Tuning a minibinder against a bacterial KaiB domain-containing protein

The target, a KaiB domain-containing protein: MNARAPTIPGKKVPAGADTGIRLRLYVTGATSLSLRAMANIKSICVDYLHDLNPDLQIIDLYRDPSSARAKQIFAAPTLIKEFPLPSCRIIGDLSKKDRVLRSLGLPPPSPLTS

The starting binder, 76 residues long: MIIVQDEKLTEKLKEIVKSLKDSGYSFNEIIKIFEEALKNYDEDSFEASFFRALIIQALYMSAENGEPVLIVKKRQ

The site centers on target loop residues L61, Y62, I73 and F74, along with a helical stretch carrying P65, A68 and R69. The binder lays its third helix across this largely nonpolar surface, while its second helix meets target Y62 and a loop reaches target L33. Every structure here, and every verdict on whether binding rises, falls or holds, is computed rather than measured. Each candidate makes its swaps in the running best, initially the starting binder.

The first candidate is N28D+Y60T. Binder N28, in helix 2, has no lasting target contact. Y60, in helix 3, nestles among target L61, P65, A68, R69, I73 and F74, hydrogen bonding to the backbone of A68 and I73. The binder bearing these swaps is predicted to fall far short of the running best. It cannot be placed reliably, perhaps because threonine is too short to fill the tyrosine's space.

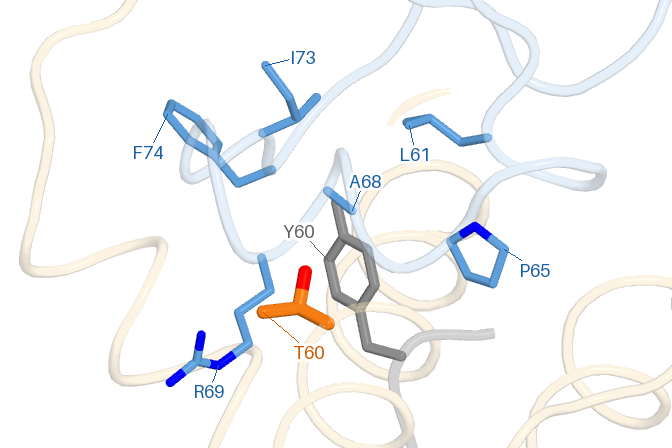
Y60T among target L61, P65, A68, R69, I73 and F74, with the old side chain gray, the new one orange and target residues blue. These views use one predicted model apiece and draw its polar contacts as dashes; a bond that most other predictions lack is treated as absent in the text.

Next, E43M+Y60F changes that tyrosine along with loop residue E43, which rests against target L33 and hydrogen bonds to its backbone. The pair is expected to render the binder much less potent. No dependable binding geometry emerges. Phenylalanine keeps the ring but lacks the hydroxyl, and methionine lacks the carboxylate, so lost hydrogen bonds at either position could be responsible.

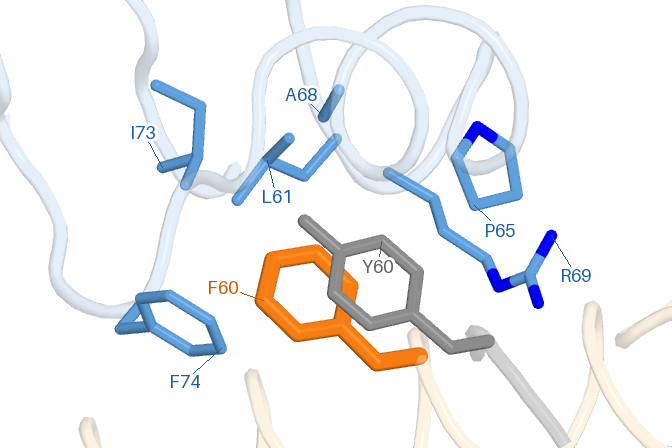
Y60F beside target L61, A68 and I73.

E43D+L59D alters E43 again, plus helix 3 residue L59, which lies against target L61 and Y62. In terms of predicted binding, this makes the binder far inferior to the running best. Its placement is uncertain. Burying a charge where leucine sat is probably costly, and the shorter D43 may not reach its partner.

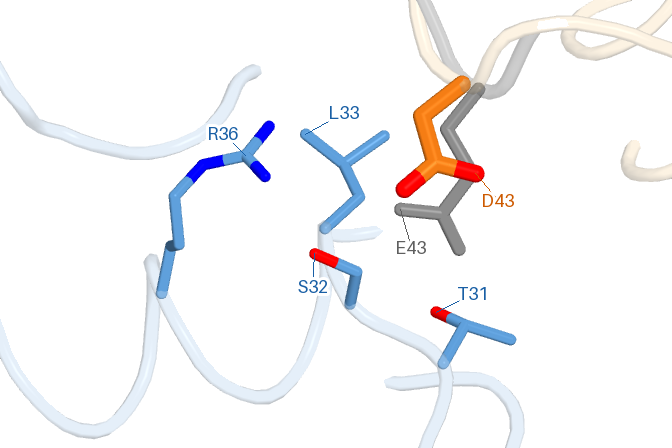
E43D laid onto the earlier pose, near target S32, L33 and R36.

Y60V+P68N replaces the tyrosine reaching target A68 and I73, and a loop proline with no stable contact. This binder underperforms the running best in the calculation. No trustworthy complex results, plausibly because valine offers neither a ring nor a hydroxyl.

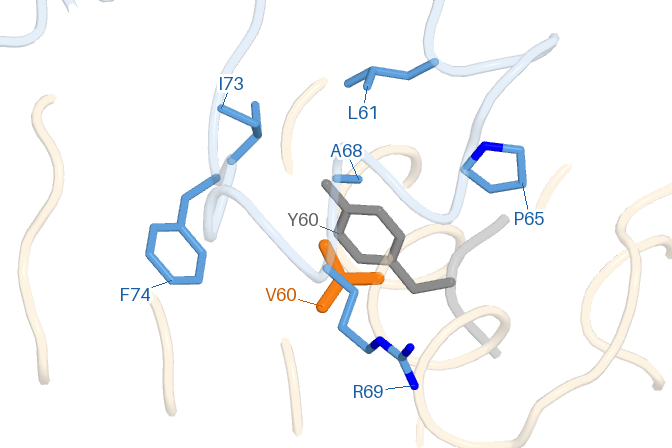
Y60V beside target P65, A68 and I73.

I55S+Y60T combines the threonine swap with one at helix 3 residue I55, which leans on target Y62. The swaps render the binder far less potent in the model. Its position is unresolved; shrinking both side chains likely strips too much surface from the helix face.

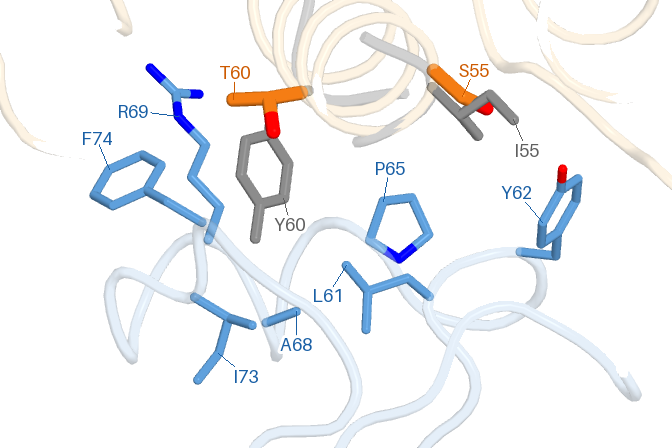
I55S+Y60T laid onto the earlier pose, near target L61, Y62 and I73.

E43K+E64Q removes two acids: E43, beside target L33, and helix 3 residue E64, salt-bridged to target R69. The result is expected to be much inferior to the running best at binding. It finds no convincing fit. Glutamine cannot keep the salt bridge, and lysine may be repelled by nearby target R36.

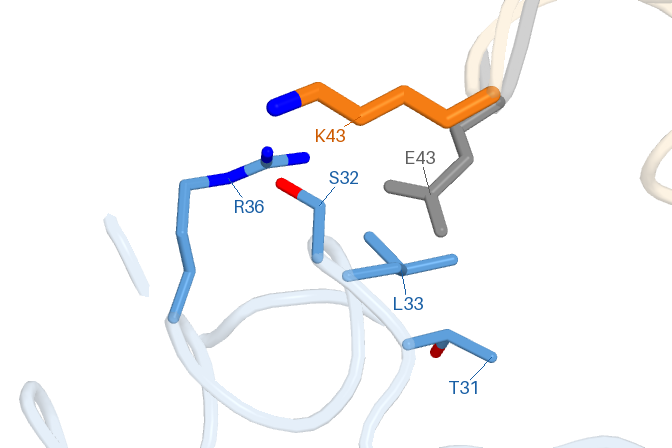
E43K laid onto the earlier pose, near target L33 and R36.

In I31V+I55R, the outgoing isoleucines, on helices 2 and 3, both touch target Y62. The binder bearing these swaps is predicted to outperform the running best, and replaces it. V31 still meets target Y62, while R55 lies against target T28 and hydrogen bonds to it. Arginine may suit this spot because its long stem supplies contact and its tip a polar bond, though V31 could share the credit.

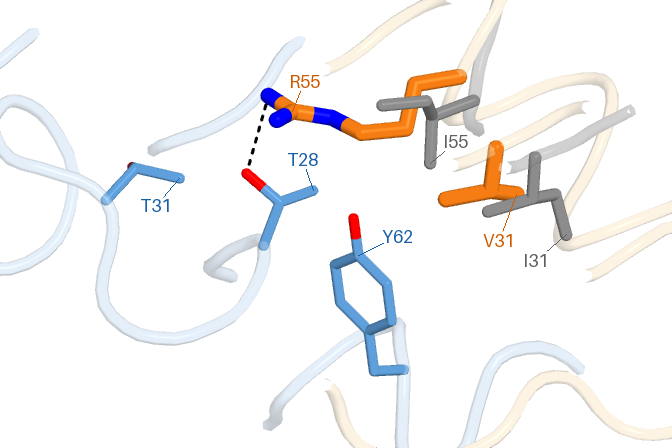
I31V+I55R with target T28, T31 and Y62.

L70K+I71P falls in the binder's C-terminal loop, where L70 has no persistent partner and I71 now touches target R63. The pair renders the binder more potent by computation and is carried forward. K70 stays uninvolved, while P71 meets both Y62 and R63 of the target. Proline restricts the backbone and may steady the loop against them.

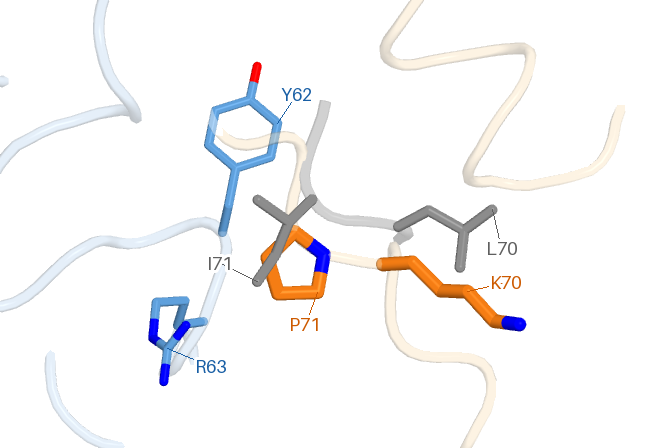
L70K+I71P with target Y62 and R63.

I56L+K74W changes helix 3 residue I56, seated on target L61 and A75, and loop residue K74, which lacks a regular partner. Modelled binding is far inferior to that of the running best. Yet L56 keeps those neighbors and adds target F74, and W74 spreads over target V27, G29, A30, M38 and D60. Binder R55 does lose target Y62, but the contacts hardly explain so large a drop.

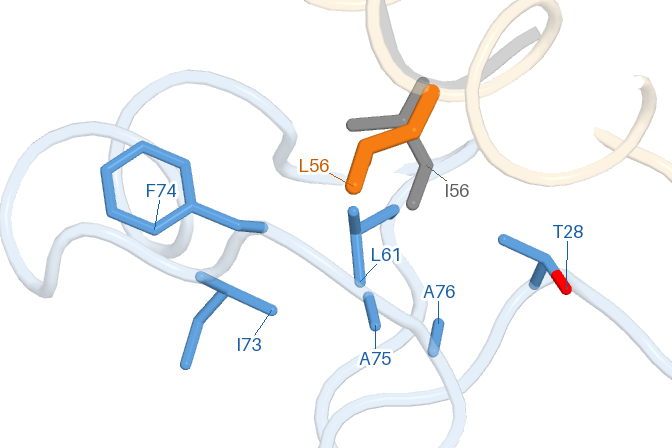
I56L among target L61, F74 and A75.

Q5I+Y60L replaces Q5, a loop residue against target F74, and Y60, still bonded to the backbone of target I73. This binder is predicted to trail the running best badly. It cannot be positioned with confidence, suggesting that hydrophobic bulk alone may not substitute for tyrosine.

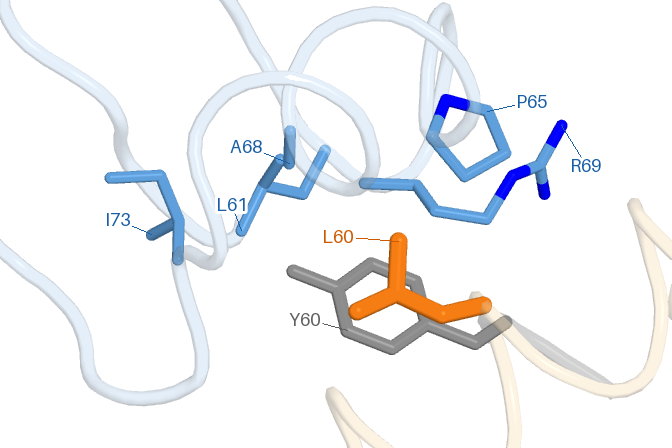
Y60L beside target L61, P65 and I73.

Q5Y+E43N changes the same neighbor of target F74, together with E43, which now touches target L33 and forms a salt bridge with target R36. Computed potency falls sharply. Y5 holds target F74 and bonds to its backbone, but N43 only grazes target S32 and R36. The lost charge pair is a likely cause.

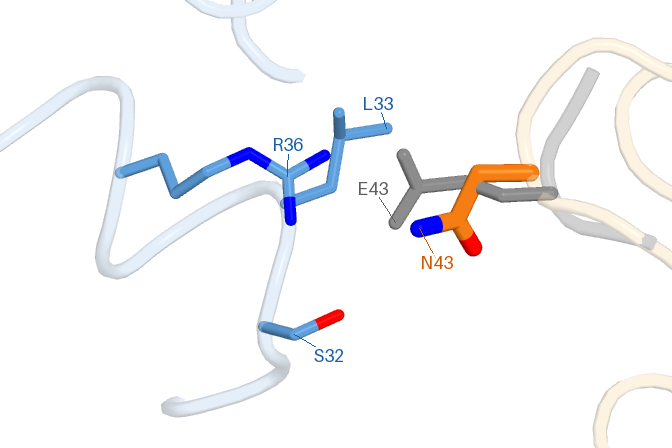
E43N near target S32, L33 and R36.

Q5P+V72P puts prolines in both terminal loops, where Q5 touches target F74 and V72 has no settled contact. For binding, the swaps are expected to make the binder superior to the running best, and both are kept. P5 retains target F74, P72 reaches target Y62, and binder I2 gains target G92. Stiffer loops may pay a smaller entropic price to lie on the target.

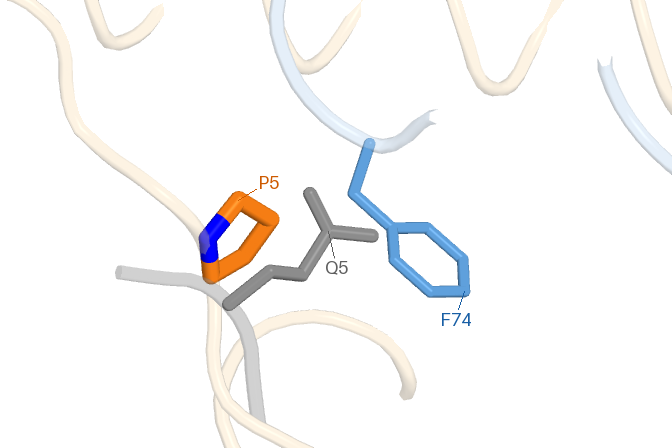
Q5P against target F74.

S19K+A53L alters positions in helices 1 and 3, neither in regular contact with the target. The binder bearing them performs like the running best in the model, so they are not adopted. K19 finds no partner and L53 merely brushes target F74, apparently too little to matter.

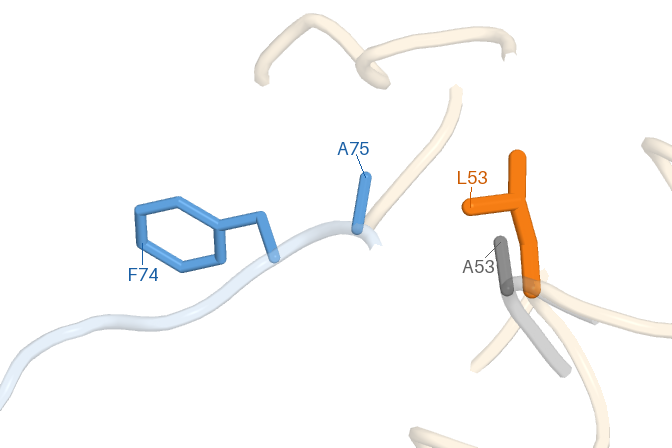
A53L near target F74 and A75.

I56F+Y60W enlarges I56, on target L61 and A75, and Y60, enclosed by target L61, P65, A68, R69 and I73. This is predicted to render the binder far less potent. No reliable arrangement appears, possibly because the larger rings crowd a snug surface.

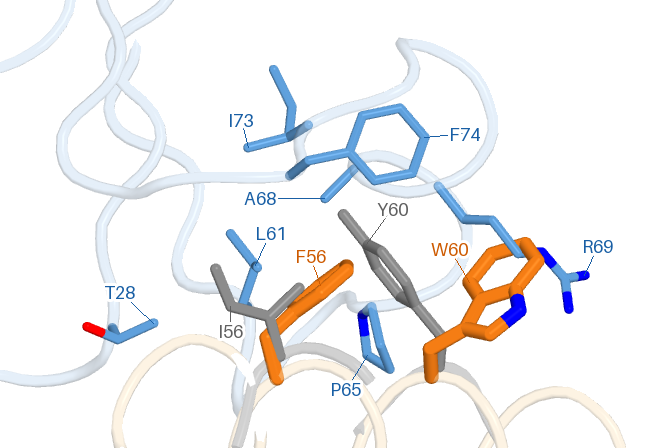
I56F+Y60W laid onto the earlier pose, near target L61, I73 and F74.

R55S+Y60T shortens that enclosed tyrosine and R55, which bonds to target T28 and lies along target Y62. In computed binding, the result is far inferior to the running best. S55 hydrogen bonds to target Y62, but T60 keeps only target R69, and binder A63 loses target P65. New contacts elsewhere seemingly cannot make up for the vacated space.

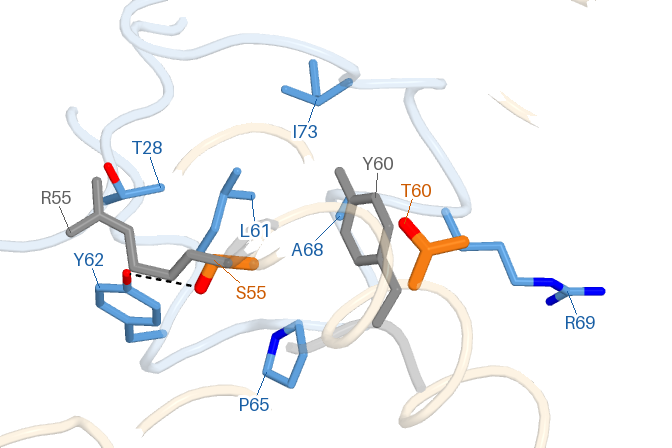
R55S+Y60T with target T28, Y62, P65 and R69.

E43L+R55V puts nonpolar residues in place of the salt bridge to target R36 and the hydrogen bond to target T28. This binder is expected to underperform the running best by a wide margin. L43 skims target S32 and R36, and V55 scarcely reaches target Y62. Although binder I56 picks up target T28, the long polar side chains are probably missed.

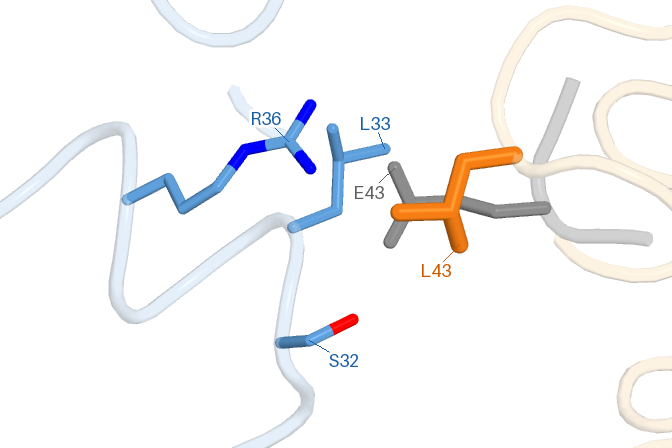
E43L near target S32, L33 and R36.

R52V+L59M changes helix 3, where R52 touches target L33 and L59 covers target L61 and Y62. The swaps render the binder much less potent in the prediction. V52 meets target A75 instead and M59 adds target T28. Other contacts form too, but binder V31 and R55 leave target Y62, and I2 leaves target G92, which suggests a shift to a poorer seat.

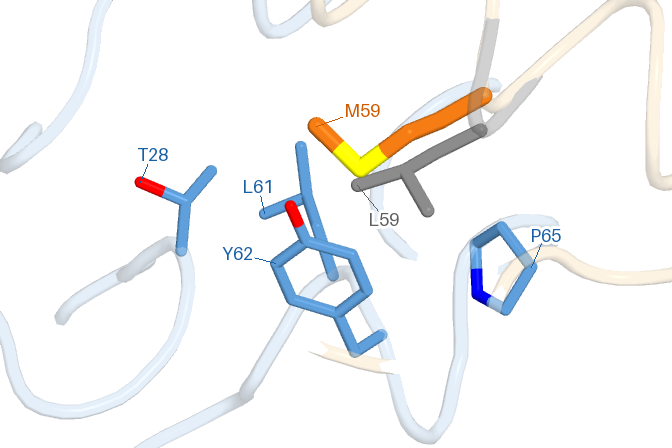
L59M among target T28, L61, Y62 and P65.

V31A+P71R replaces V31, against target Y62, and P71, now only lightly touching target Y62 and R63. Predicted binding is far inferior to that of the running best. A31 loses contact, and binder E35 and R55 also let go of target Y62. R71 forms a salt bridge with target D60 but sits close to positive target R63. A looser hold on the ring and charge repulsion may both contribute.

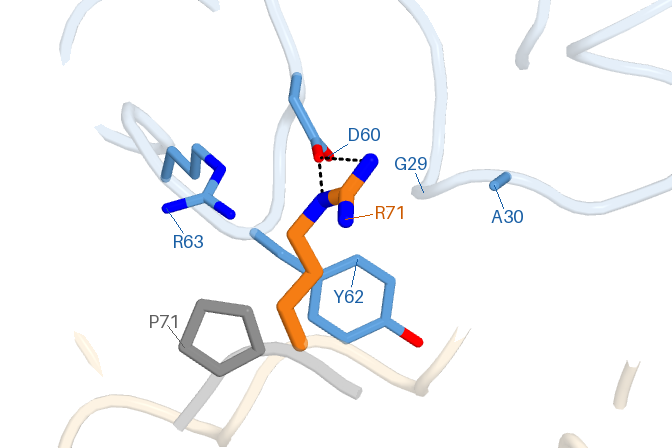
P71R near target D60, Y62 and R63.

R55M+P71K exchanges the arginine at target T28 and Y62, and the proline near target R63. The binder bearing them is computed to do far worse than the running best. M55 touches target T28 without a hydrogen bond, and K71 lies against target Y62 and R63. The missing bond and the neighboring positive charges are both plausible causes.

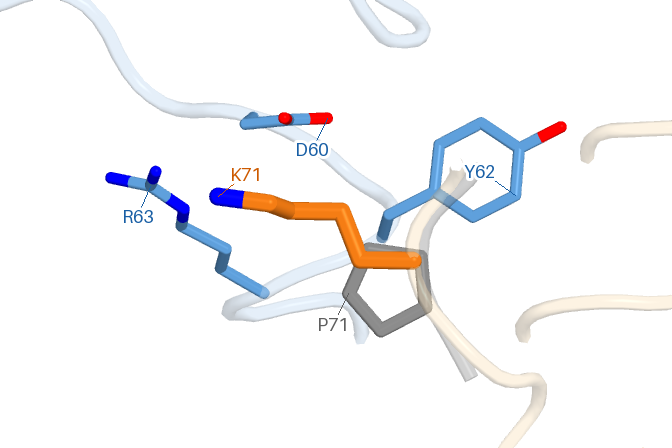
P71K near target D60, Y62 and R63.

The best design overall carries Q5P+I31V+I55R+L70K+I71P+V72P and is predicted to bind far better than the start, with a confidently modelled interface.

Its sequence is: MIIVPDEKLTEKLKEIVKSLKDSGYSFNEIVKIFEEALKNYDEDSFEASFFRALRIQALYMSAENGEPVKPPKKRQ

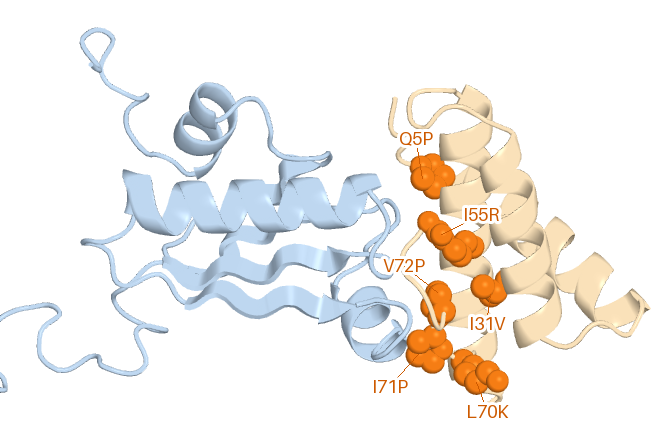
The final complex, with the target pale blue, the binder pale orange and side chains that differ from the start as orange spheres.

Because swaps come in pairs, the needs of each position are inferred. The predictions favor a third helix with tyrosine at 60, its ring amid target L61, P65, A68 and R69 and its hydroxyl available to the backbone of target I73. Every candidate replacing it fares worse. Alongside, they favor keeping nonpolar I56 and L59 over target L61, and surrounding target Y62 with binder V31, E35, R55, L59 and P72.

Around that core, the predictions favor long polar side chains with matching partners: E43 for target R36, R55 for target T28 and E64 for target R69. In the terminal loops they favor prolines at 5, 71 and 72. They argue against shortening or neutralizing E43, putting a charge at 59, enlarging 56 and 60 together, or placing a positive residue at 71 beside target R63. Extra contacts appear to be a poor trade when they loosen the binder's hold on target Y62.